Mutations in a nanobody designed against a DUF503 domain-containing protein

Target, from a candidate division Zixibacteria bacterium: MVTVALRCRLELPGVGSLKEKRRILKSLMARLRNSFNISIAEVGDNDVLRTATLGAAVVANSSSFADQVIAKVVDRIKSEPELILADYQTELY

Starting nanobody (VHH): QVQLQESGGGLVQAGGSLRLSCAASGQTSSLYLMGWFRQAPGKEREFVALIVLIVGKAYYADSVQGRFTISRDNAETTVYLQMNSLKPEDTAVYYCAADDVGRRVLSGRADYWGQGTQVTVSS

Here is the predicted structure of the unmutated complex.
Amino acid sequence: MVTVALRCRLELPGVGSLKEKRRILKSLMARLRNSFNISIAEVGDNDVLRTATLGAAVVANSSSFADQVIAKVVDRIKSEPELILADYQTELY
Amino acid sequence: QVQLQESGGGLVQAGGSLRLSCAASGQTSSLYLMGWFRQAPGKEREFVALIVLIVGKAYYADSVQGRFTISRDNAETTVYLQMNSLKPEDTAVYYCAADDVGRRVLSGRADYWGQGTQVTVSS
């Protein structure tokens, strides 16, 4: 059994309010939860207007399968029109 | 590897327009962002504009908002910078940049850089 954690740093350059930021992030996380078997939350920069950090985790029988799920999650985040994926890192547990 | 080739720079009078092009070649399918930076003599390289290639969303520095437009040609992995209402302060070497993760492009770090093209705006 393996757990792979994903940390994503996001930039939201067009956002003008924390309400708008929260709407964008809640929508993204809901869609990711619906598409993938992951745990996901905002884990940093909650009160910073144009920056956000998301944390996610995948539990799997093999690291190769967990990595495949993580790659698809990353690709979905890259497709979001209202934000930029600035950086991401993974860790295996 | 990705190679970036800029073109379209030159001399123009204030109030004029120029259109820069940046053609990407090589392993371009993984590119996430492309954009433009500029560097005037004695100054640090500064962000001008970027476009998220997959979705076509553009972002601009405050100093060029409303005057410059970045666009793309998905078929060729080419981006353009249309520069209107040019000012002498826009005089700089303009660099194309690209990144497959988007990390630090806004802060002046990118995986790939072009050679630069000179834009000179006379008064």
């Amino acid at each position: 059994m393996v757990t792979v954690a994903l940390r994503c740093r996001l930039e939201l350059p067009g956002v003008g309010s924390l309400k708008e930021k929260r709407r964008i992030l809640k929508s993204l996380m809901a869609r990711l939860r619906n598409s993938f078997n992951i745990s996901i939350a905002e884990v940093g920069d909650n009160d910073v207007l144009r920056t956000a950090t998301l944390g996610a985790a995948v539990v799997a029988n093999s690291s190769s399968f967990a990595d495949q799920v993580i790659a698809k999650v990353v690709d979905r985040i890259k497709s979001e029109p209202e934000l930029i994926l600035a950086d991401y890192q993974t860790e295996l547990y | 590897q990705v190679q970036l080739q800029e073109s379209g720079g030159g001399l123009v009078q204030a109030g004029g327009s120029l259109r820069l092009s940046c053609a990407a070649s090589g392993q371009t399918s993984s590119l996430y962002l492309m954009g433009w930076f500029r560097q005037a003599p004695g100054k640090e390289r500064e962000f001008v504009a970027l476009i998220v290639l997959i979705v076509g969303k553009a972002y601009y520095a405050d100093s060029v908002q409303g005057r410059f437009t970045i666009s793309r040609d998905n078929a060729e992995t080419t981006v353009y910078l249309q520069m209107n209402s040019l000012k002498p302060e826009d005089t700089a070497v303009y660099y194309c940049a690209a990144d497959d993760v988007g990390r630090r492009v806004l802060s002046g770090r990118a995986d790939y850089w072009g050679q630069g093209t000179q834009v000179t705006v006379s008064s």

The target site comprised helical K78 and S79, the loop from E80 to L83, the strand from I84 to Y88, and nearby E11 and P13. Numbering is sequential along each chain rather than by an antibody scheme. Initially, binder Y32 in CDR1 lay against target K78, I84 and L85, CDR2 reached target P13, S79 and I84, and CDR3 ran beside the strand. All structures and binding outcomes were computational estimates, and none was measured. Each round mutated the best design so far, called the parent.

In round 1, V52L/K57W/S107E was predicted to boost binding. In CDR2, K57 had only grazed target P81, whereas tryptophan rested against target P13, P81 and E82, plausibly because its broad ring suits proline surfaces. L52 made only light contacts, like the valine before it, and position 107 in CDR3 stayed clear of the target. Binder G102 gained a backbone hydrogen bond with target L85. The three mutations were carried forward together.

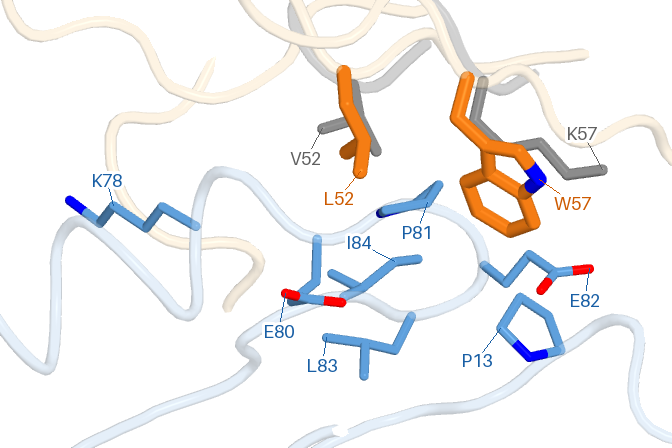
K57W and V52L near target P13 and P81 to I84, with old side chains gray, new ones orange and target residues blue. Dashes in these pictures mark polar contacts in a single prediction; the text counts only contacts that most of the models share.

Round 2 tested L52A/G102Q, which was predicted to be highly damaging. No reliable binding pose emerged. Alanine may have been too short to reach target E80, L83 and I84, and glutamine may have crowded the spot where the CDR3 glycine bonded to target L85.

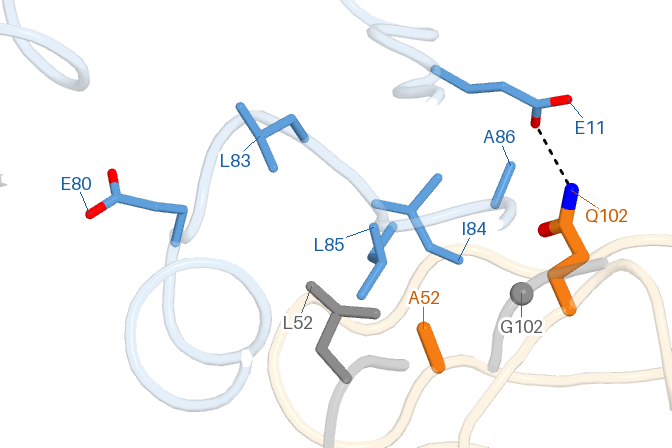
G102Q and L52A beside target E80 and L83 to A86.

L52V/I54S/W57K, in round 3, was predicted to diminish binding. It reversed both earlier CDR2 mutations and shortened I54, which had brushed target S79. Losing the tryptophan's contacts could have mattered, but the pose was too uncertain to tell.

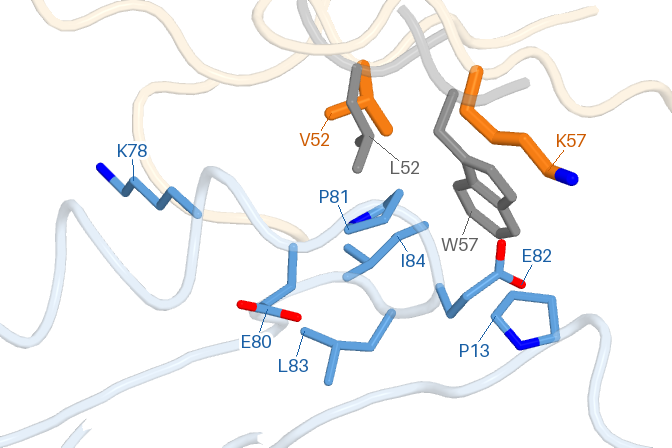
W57K and L52V with target P13, K78 and E80 to I84.

Round 4 introduced W57N/Y59R/R103L, and predicted binding fell sharply. The variant, which could not be placed confidently, lacked both CDR2 rings that had covered target P13, including the tyrosine hydrogen-bonded to its backbone. R103 had bonded to target A86 through its main chain, which leucine could in principle also do.

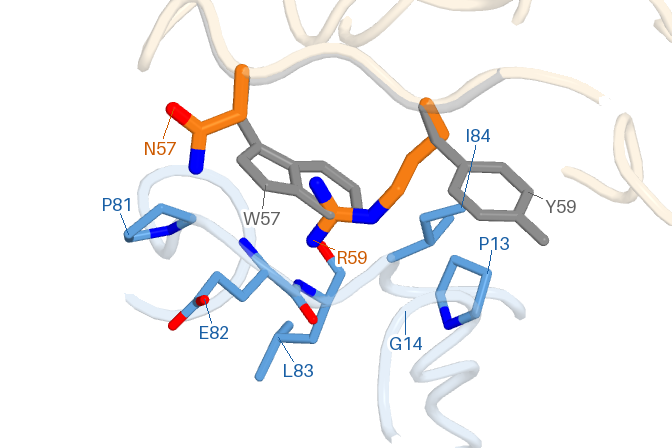
Y59R and W57N, laid onto the parent's pose, near target P13, P81 and E82.

In round 5, L33P/Y59G was predicted to be severely damaging. The model found no dependable pose. Glycine removed the ring and hydroxyl that met target P13, while proline, replacing a leucine that skimmed target I84, may have distorted CDR1.

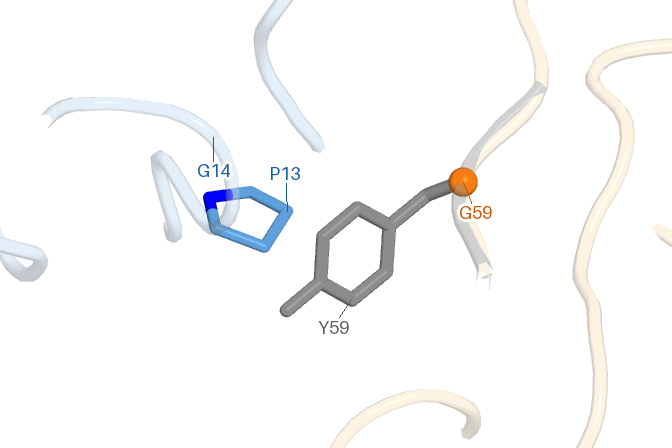
Y59G, laid onto the parent's pose, beside target P13 and G14.

D100V/V101Q followed in round 6 and was predicted to be advantageous. In CDR3, the backbone hydrogen bond from D100 to target K78 gave way to a light touch, and Q101 skimmed target L85 and Y88 where valine had leaned on target A86. These sparser contacts did not explain the gain, although binder R104 was no longer near target R9, which may have eased repulsion between positive charges. This variant became the parent.

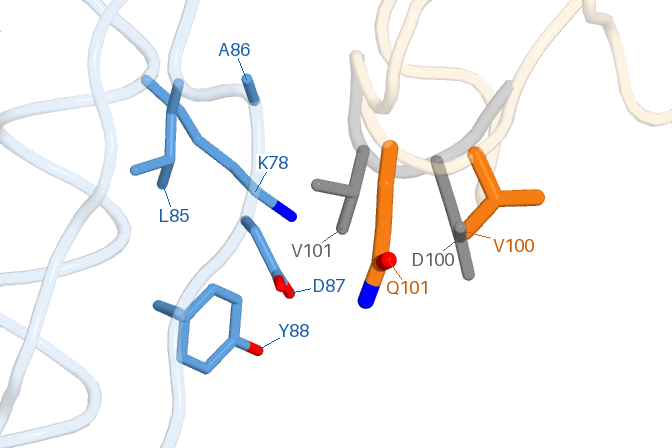
V101Q and D100V alongside target K78 and L85 to Y88.

Round 7 made the single mutation I54S, which was predicted to boost binding and was kept. Isoleucine had brushed target S79, and serine lightly touched both S79 and K78. A polar residue may suit this polar end of the helix better. The result also suggested that the other mutations caused the loss in round 3, though the parent differed.

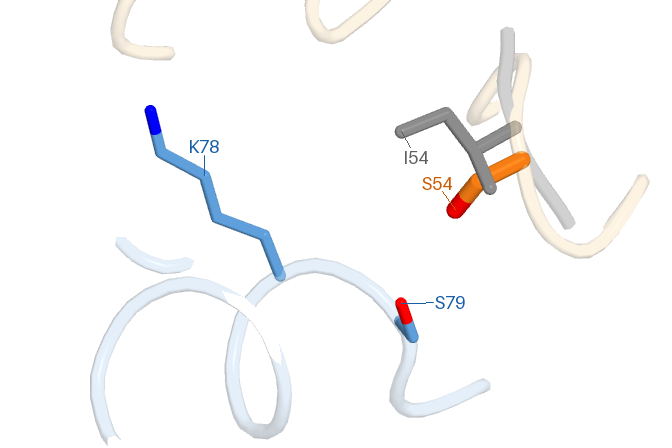
I54S next to target K78 and S79.

In round 8, L50R/V55I was predicted to diminish binding greatly. Its placement was uncertain. Arginine put a charge where CDR2 leucine had made hydrophobic contact with target I84, and isoleucine added bulk where valine already met target S79 and P81. Either could have been responsible.

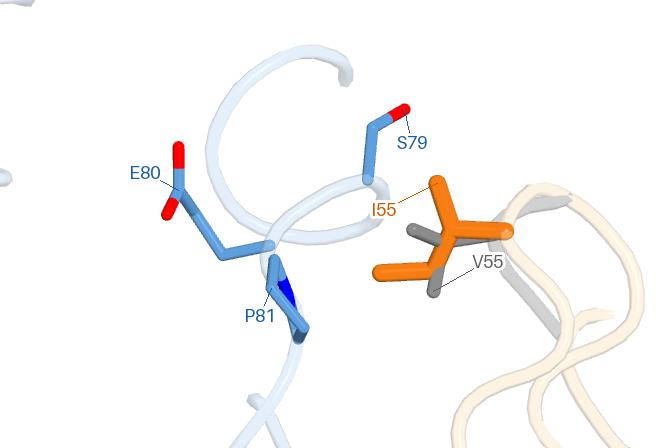
V55I, laid onto the parent's pose, against target S79 to P81.

L50P alone, in round 9, was predicted to be damaging. Leucine had rested on target I84, whereas proline kept no lasting target contact. The hydrophobic contact therefore probably mattered, although proline could also have disturbed the binder's own strand.

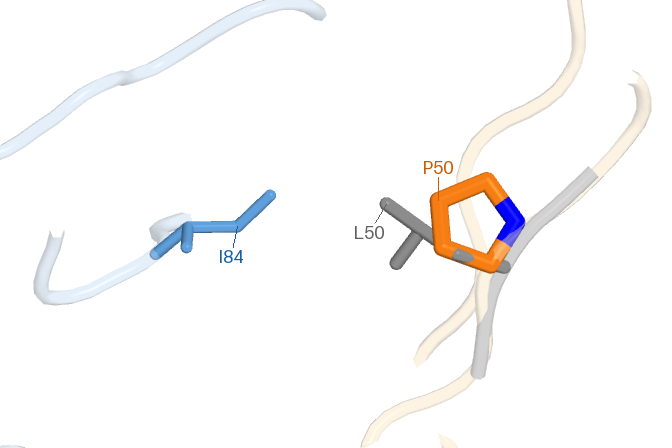
L50P opposite target I84.

Round 10 combined Y32Q/L52M/G102M, with a large predicted loss of binding. No convincing pose remained. Y32 had covered target K78, I84 and L85 and hydrogen-bonded to the L85 backbone, a dual role that glutamine would struggle to fill. Methionine may also have been too bulky for position 102, next to the target strand, while L52 had made only slight contacts.

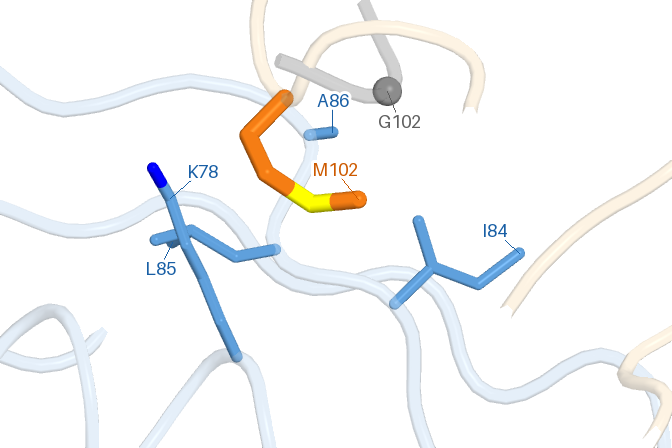
G102M near target K78 and I84 to A86.

In round 11, Y32Q/W57R was predicted to be very damaging. Aromatic rings were removed from two parts of the site, one by target K78 and L85 and the other by target P13 and P81. Without a trustworthy pose, their contributions could not be separated.

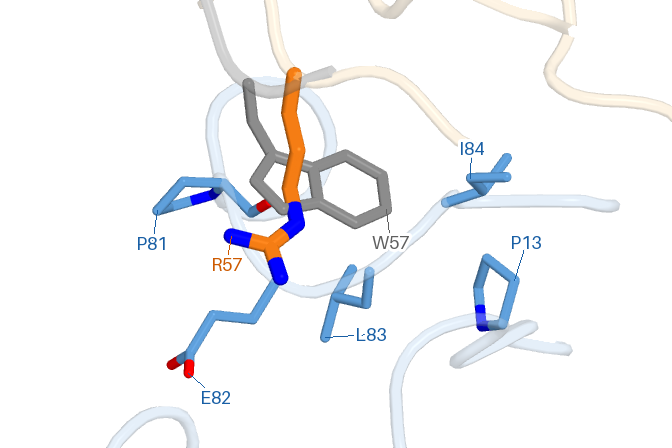
W57R with target P13 and P81 to I84.

W57K/Q101V/E107S, tried in round 12, was predicted to diminish binding. Of the tryptophan's partners, lysine kept only target P81, losing P13 and E82. V101 settled against target L85 and Y88, and position 107 remained out of contact. Binder Y59 gained contact with target I84 and hydrogen bonds to the backbone of target P81 and L83, but these apparently did not compensate.

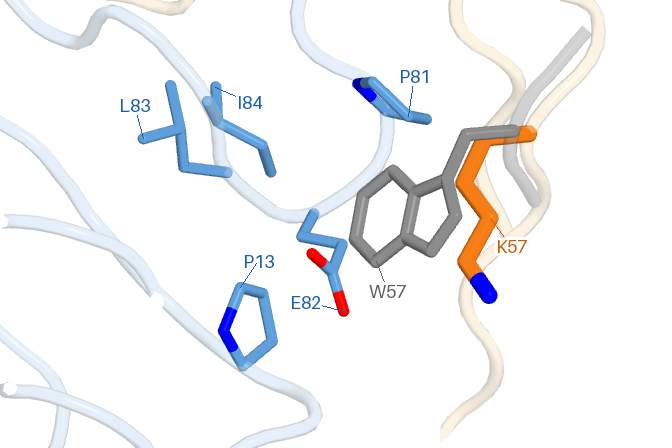
W57K facing target P13 and P81 to I84.

Round 13 brought S54R/V55G/W57K, which was predicted to be advantageous. Here K57 formed a salt bridge with target E82, hydrogen-bonded to the target P13 backbone and lay along target P13 and I84. R54 just reached target S79, and G55 gave up valine's contacts with target S79 and P81. Binder L52 and Y59 closed onto target I84, and Y59 also met target E11, while binder L106 left target P13 and I84. Since W57K had featured in losing variants, glycine may have let CDR2 shift into a position that suited lysine, though this was not tested alone. All three mutations were retained.

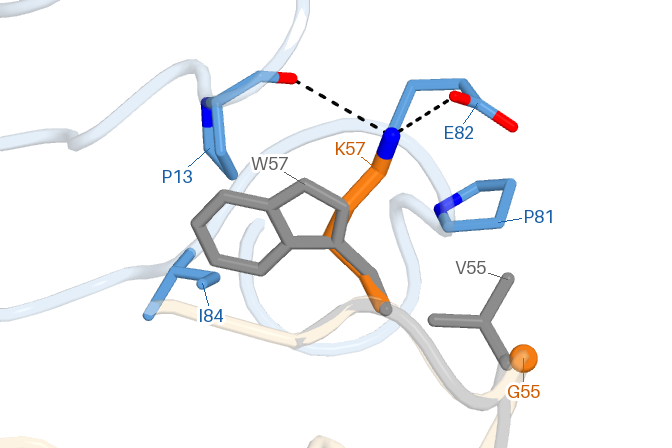
W57K and V55G near target P13, P81, E82 and I84, with the old binder laid onto the new pose.

In round 14, L52M/K57H/Y59F was predicted to diminish binding markedly. Histidine, shorter and mostly uncharged, hydrogen-bonded to the target P81 backbone but lost the salt bridge and the other contacts of lysine. F59 kept target E11 but lost P13 and I84. M52 still met target I84, as binder L33 now did, and binder V105 stopped resting on target A86. The losses at 57 and 59 seemed the likeliest cause.

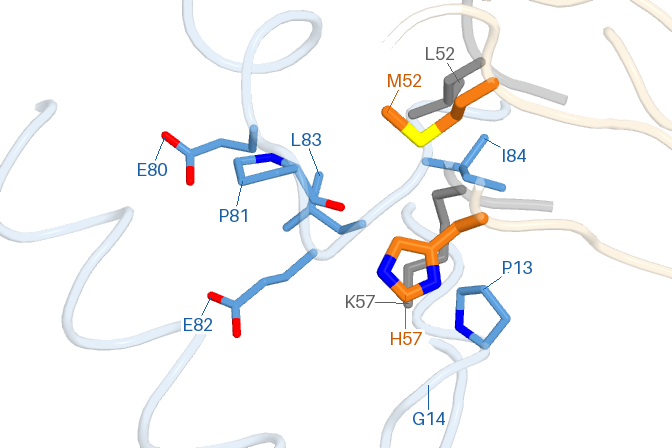
K57H and L52M among target P13 and E80 to I84.

Y32R/V105S/L106F, in round 15, was predicted to be strongly damaging. The complex could not be modelled with confidence. Arginine placed a positive charge near target K78, serine removed the nonpolar group lying on target A86, and phenylalanine may have overfilled the space by target E11 and A86.

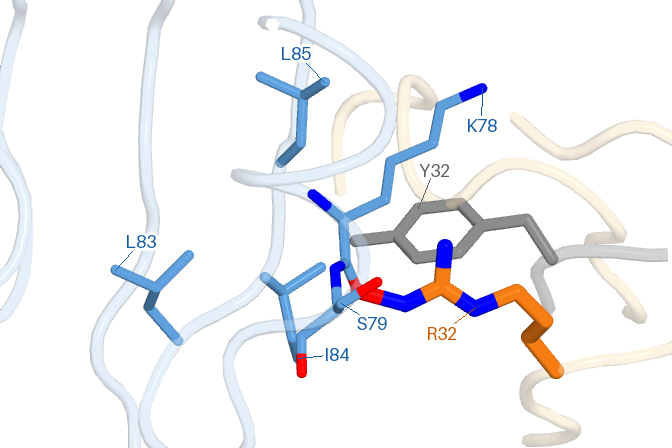
Y32R beside target K78, I84 and L85.

Round 16 tested Y32R/K57R/G102D, and predicted binding dropped steeply. No pose was reliable. Besides removing the tyrosine ring, the variant put an acid where glycine had made a backbone hydrogen bond with target D87, inviting repulsion. Arginine preserved the charge at 57 but perhaps not the fit of lysine.

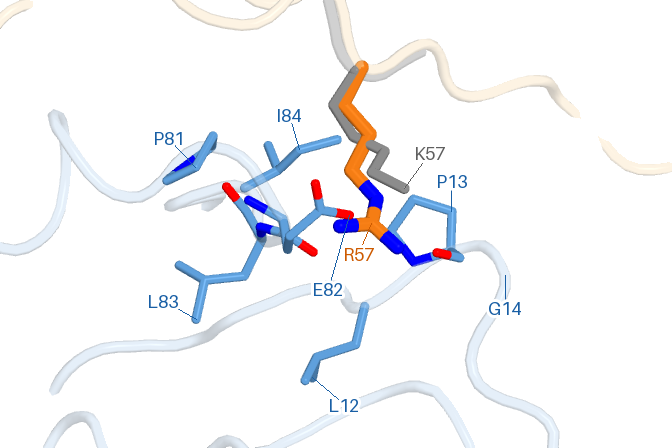
K57R, laid onto the parent's pose, near target P13, E82 and I84.

In round 17, L52I/R54E/A58G was predicted to be highly damaging. It too lacked a credible pose. Isoleucine changed the shape presented to target I84, glutamate reversed a charge near the acidic target loop, and glycine may have loosened CDR2. R54 and A58 had scarcely touched the target, so contacts offered little explanation.

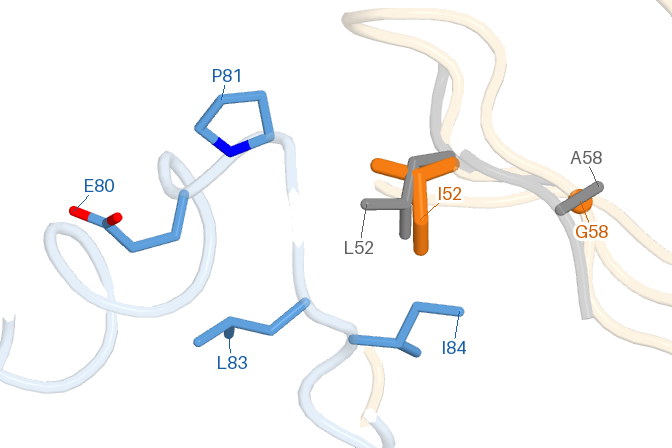
L52I and A58G, laid onto the parent's pose, by target E80, P81, L83 and I84.

Y32K/R54L/Y59E, in round 18, was predicted to diminish binding severely. The pose was again unresolved. Both tyrosines gave way to charges matching nearby target residues, lysine by K78 and glutamate by E11, so repulsion may have compounded the lost packing. Leucine also made position 54 nonpolar again.

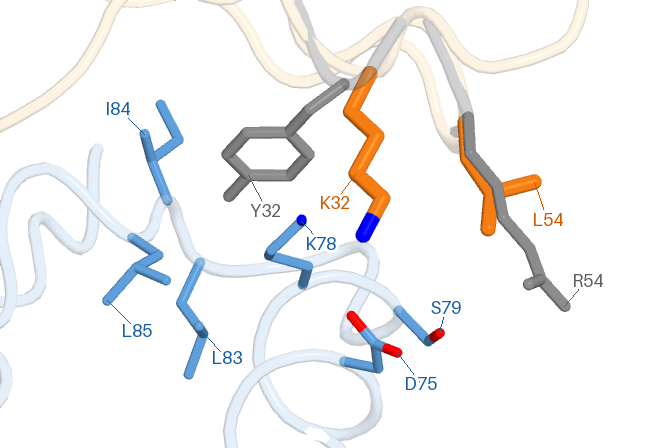
Y32K and R54L, laid onto the parent's pose, near target K78, S79 and L85.

The best design was that of round 13, which differed from the start by V52L/I54R/V55G/D100V/V101Q/S107E. It had a confidently modelled interface and far better predicted binding than the starting nanobody.

Final nanobody: QVQLQESGGGLVQAGGSLRLSCAASGQTSSLYLMGWFRQAPGKEREFVALILLRGGKAYYADSVQGRFTISRDNAETTVYLQMNSLKPEDTAVYYCAADVQGRRVLEGRADYWGQGTQVTVSS

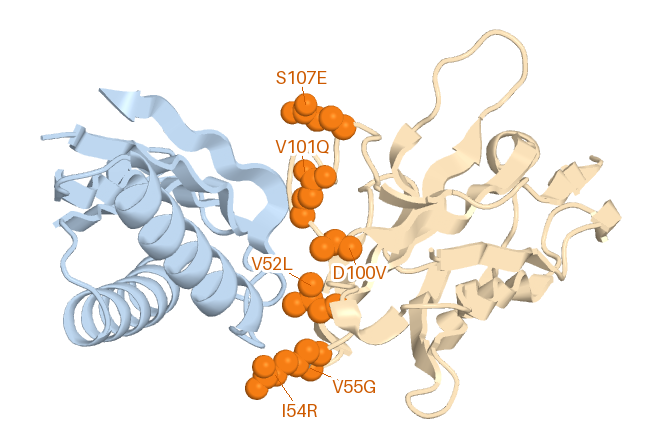
The final complex, with the target pale blue, the binder pale orange and side chains that differ from the start as orange spheres.

Overall, the predictions favored a binder that covered target I84 with leucines at 50 and 52, set Y32 against target K78 and L85, and spread Y59 over target E11, P13 and I84. Position 57 suited either tryptophan against the target prolines or, alongside R54 and G55, lysine paired with target E82. Position 54 did better with serine than with isoleucine. In CDR3, the favored design carried V100 and Q101, made backbone hydrogen bonds from G102, R104 and V105 to target A86 and D87, laid R103 on target Y88, and placed nonpolar V105 and L106 on target A86.

The predictions disfavored proline at 50 and every variant that replaced either tyrosine, changed L52 or added a side chain at G102. Apart from L50P, those mutations came in combinations, so their individual costs remained uncertain.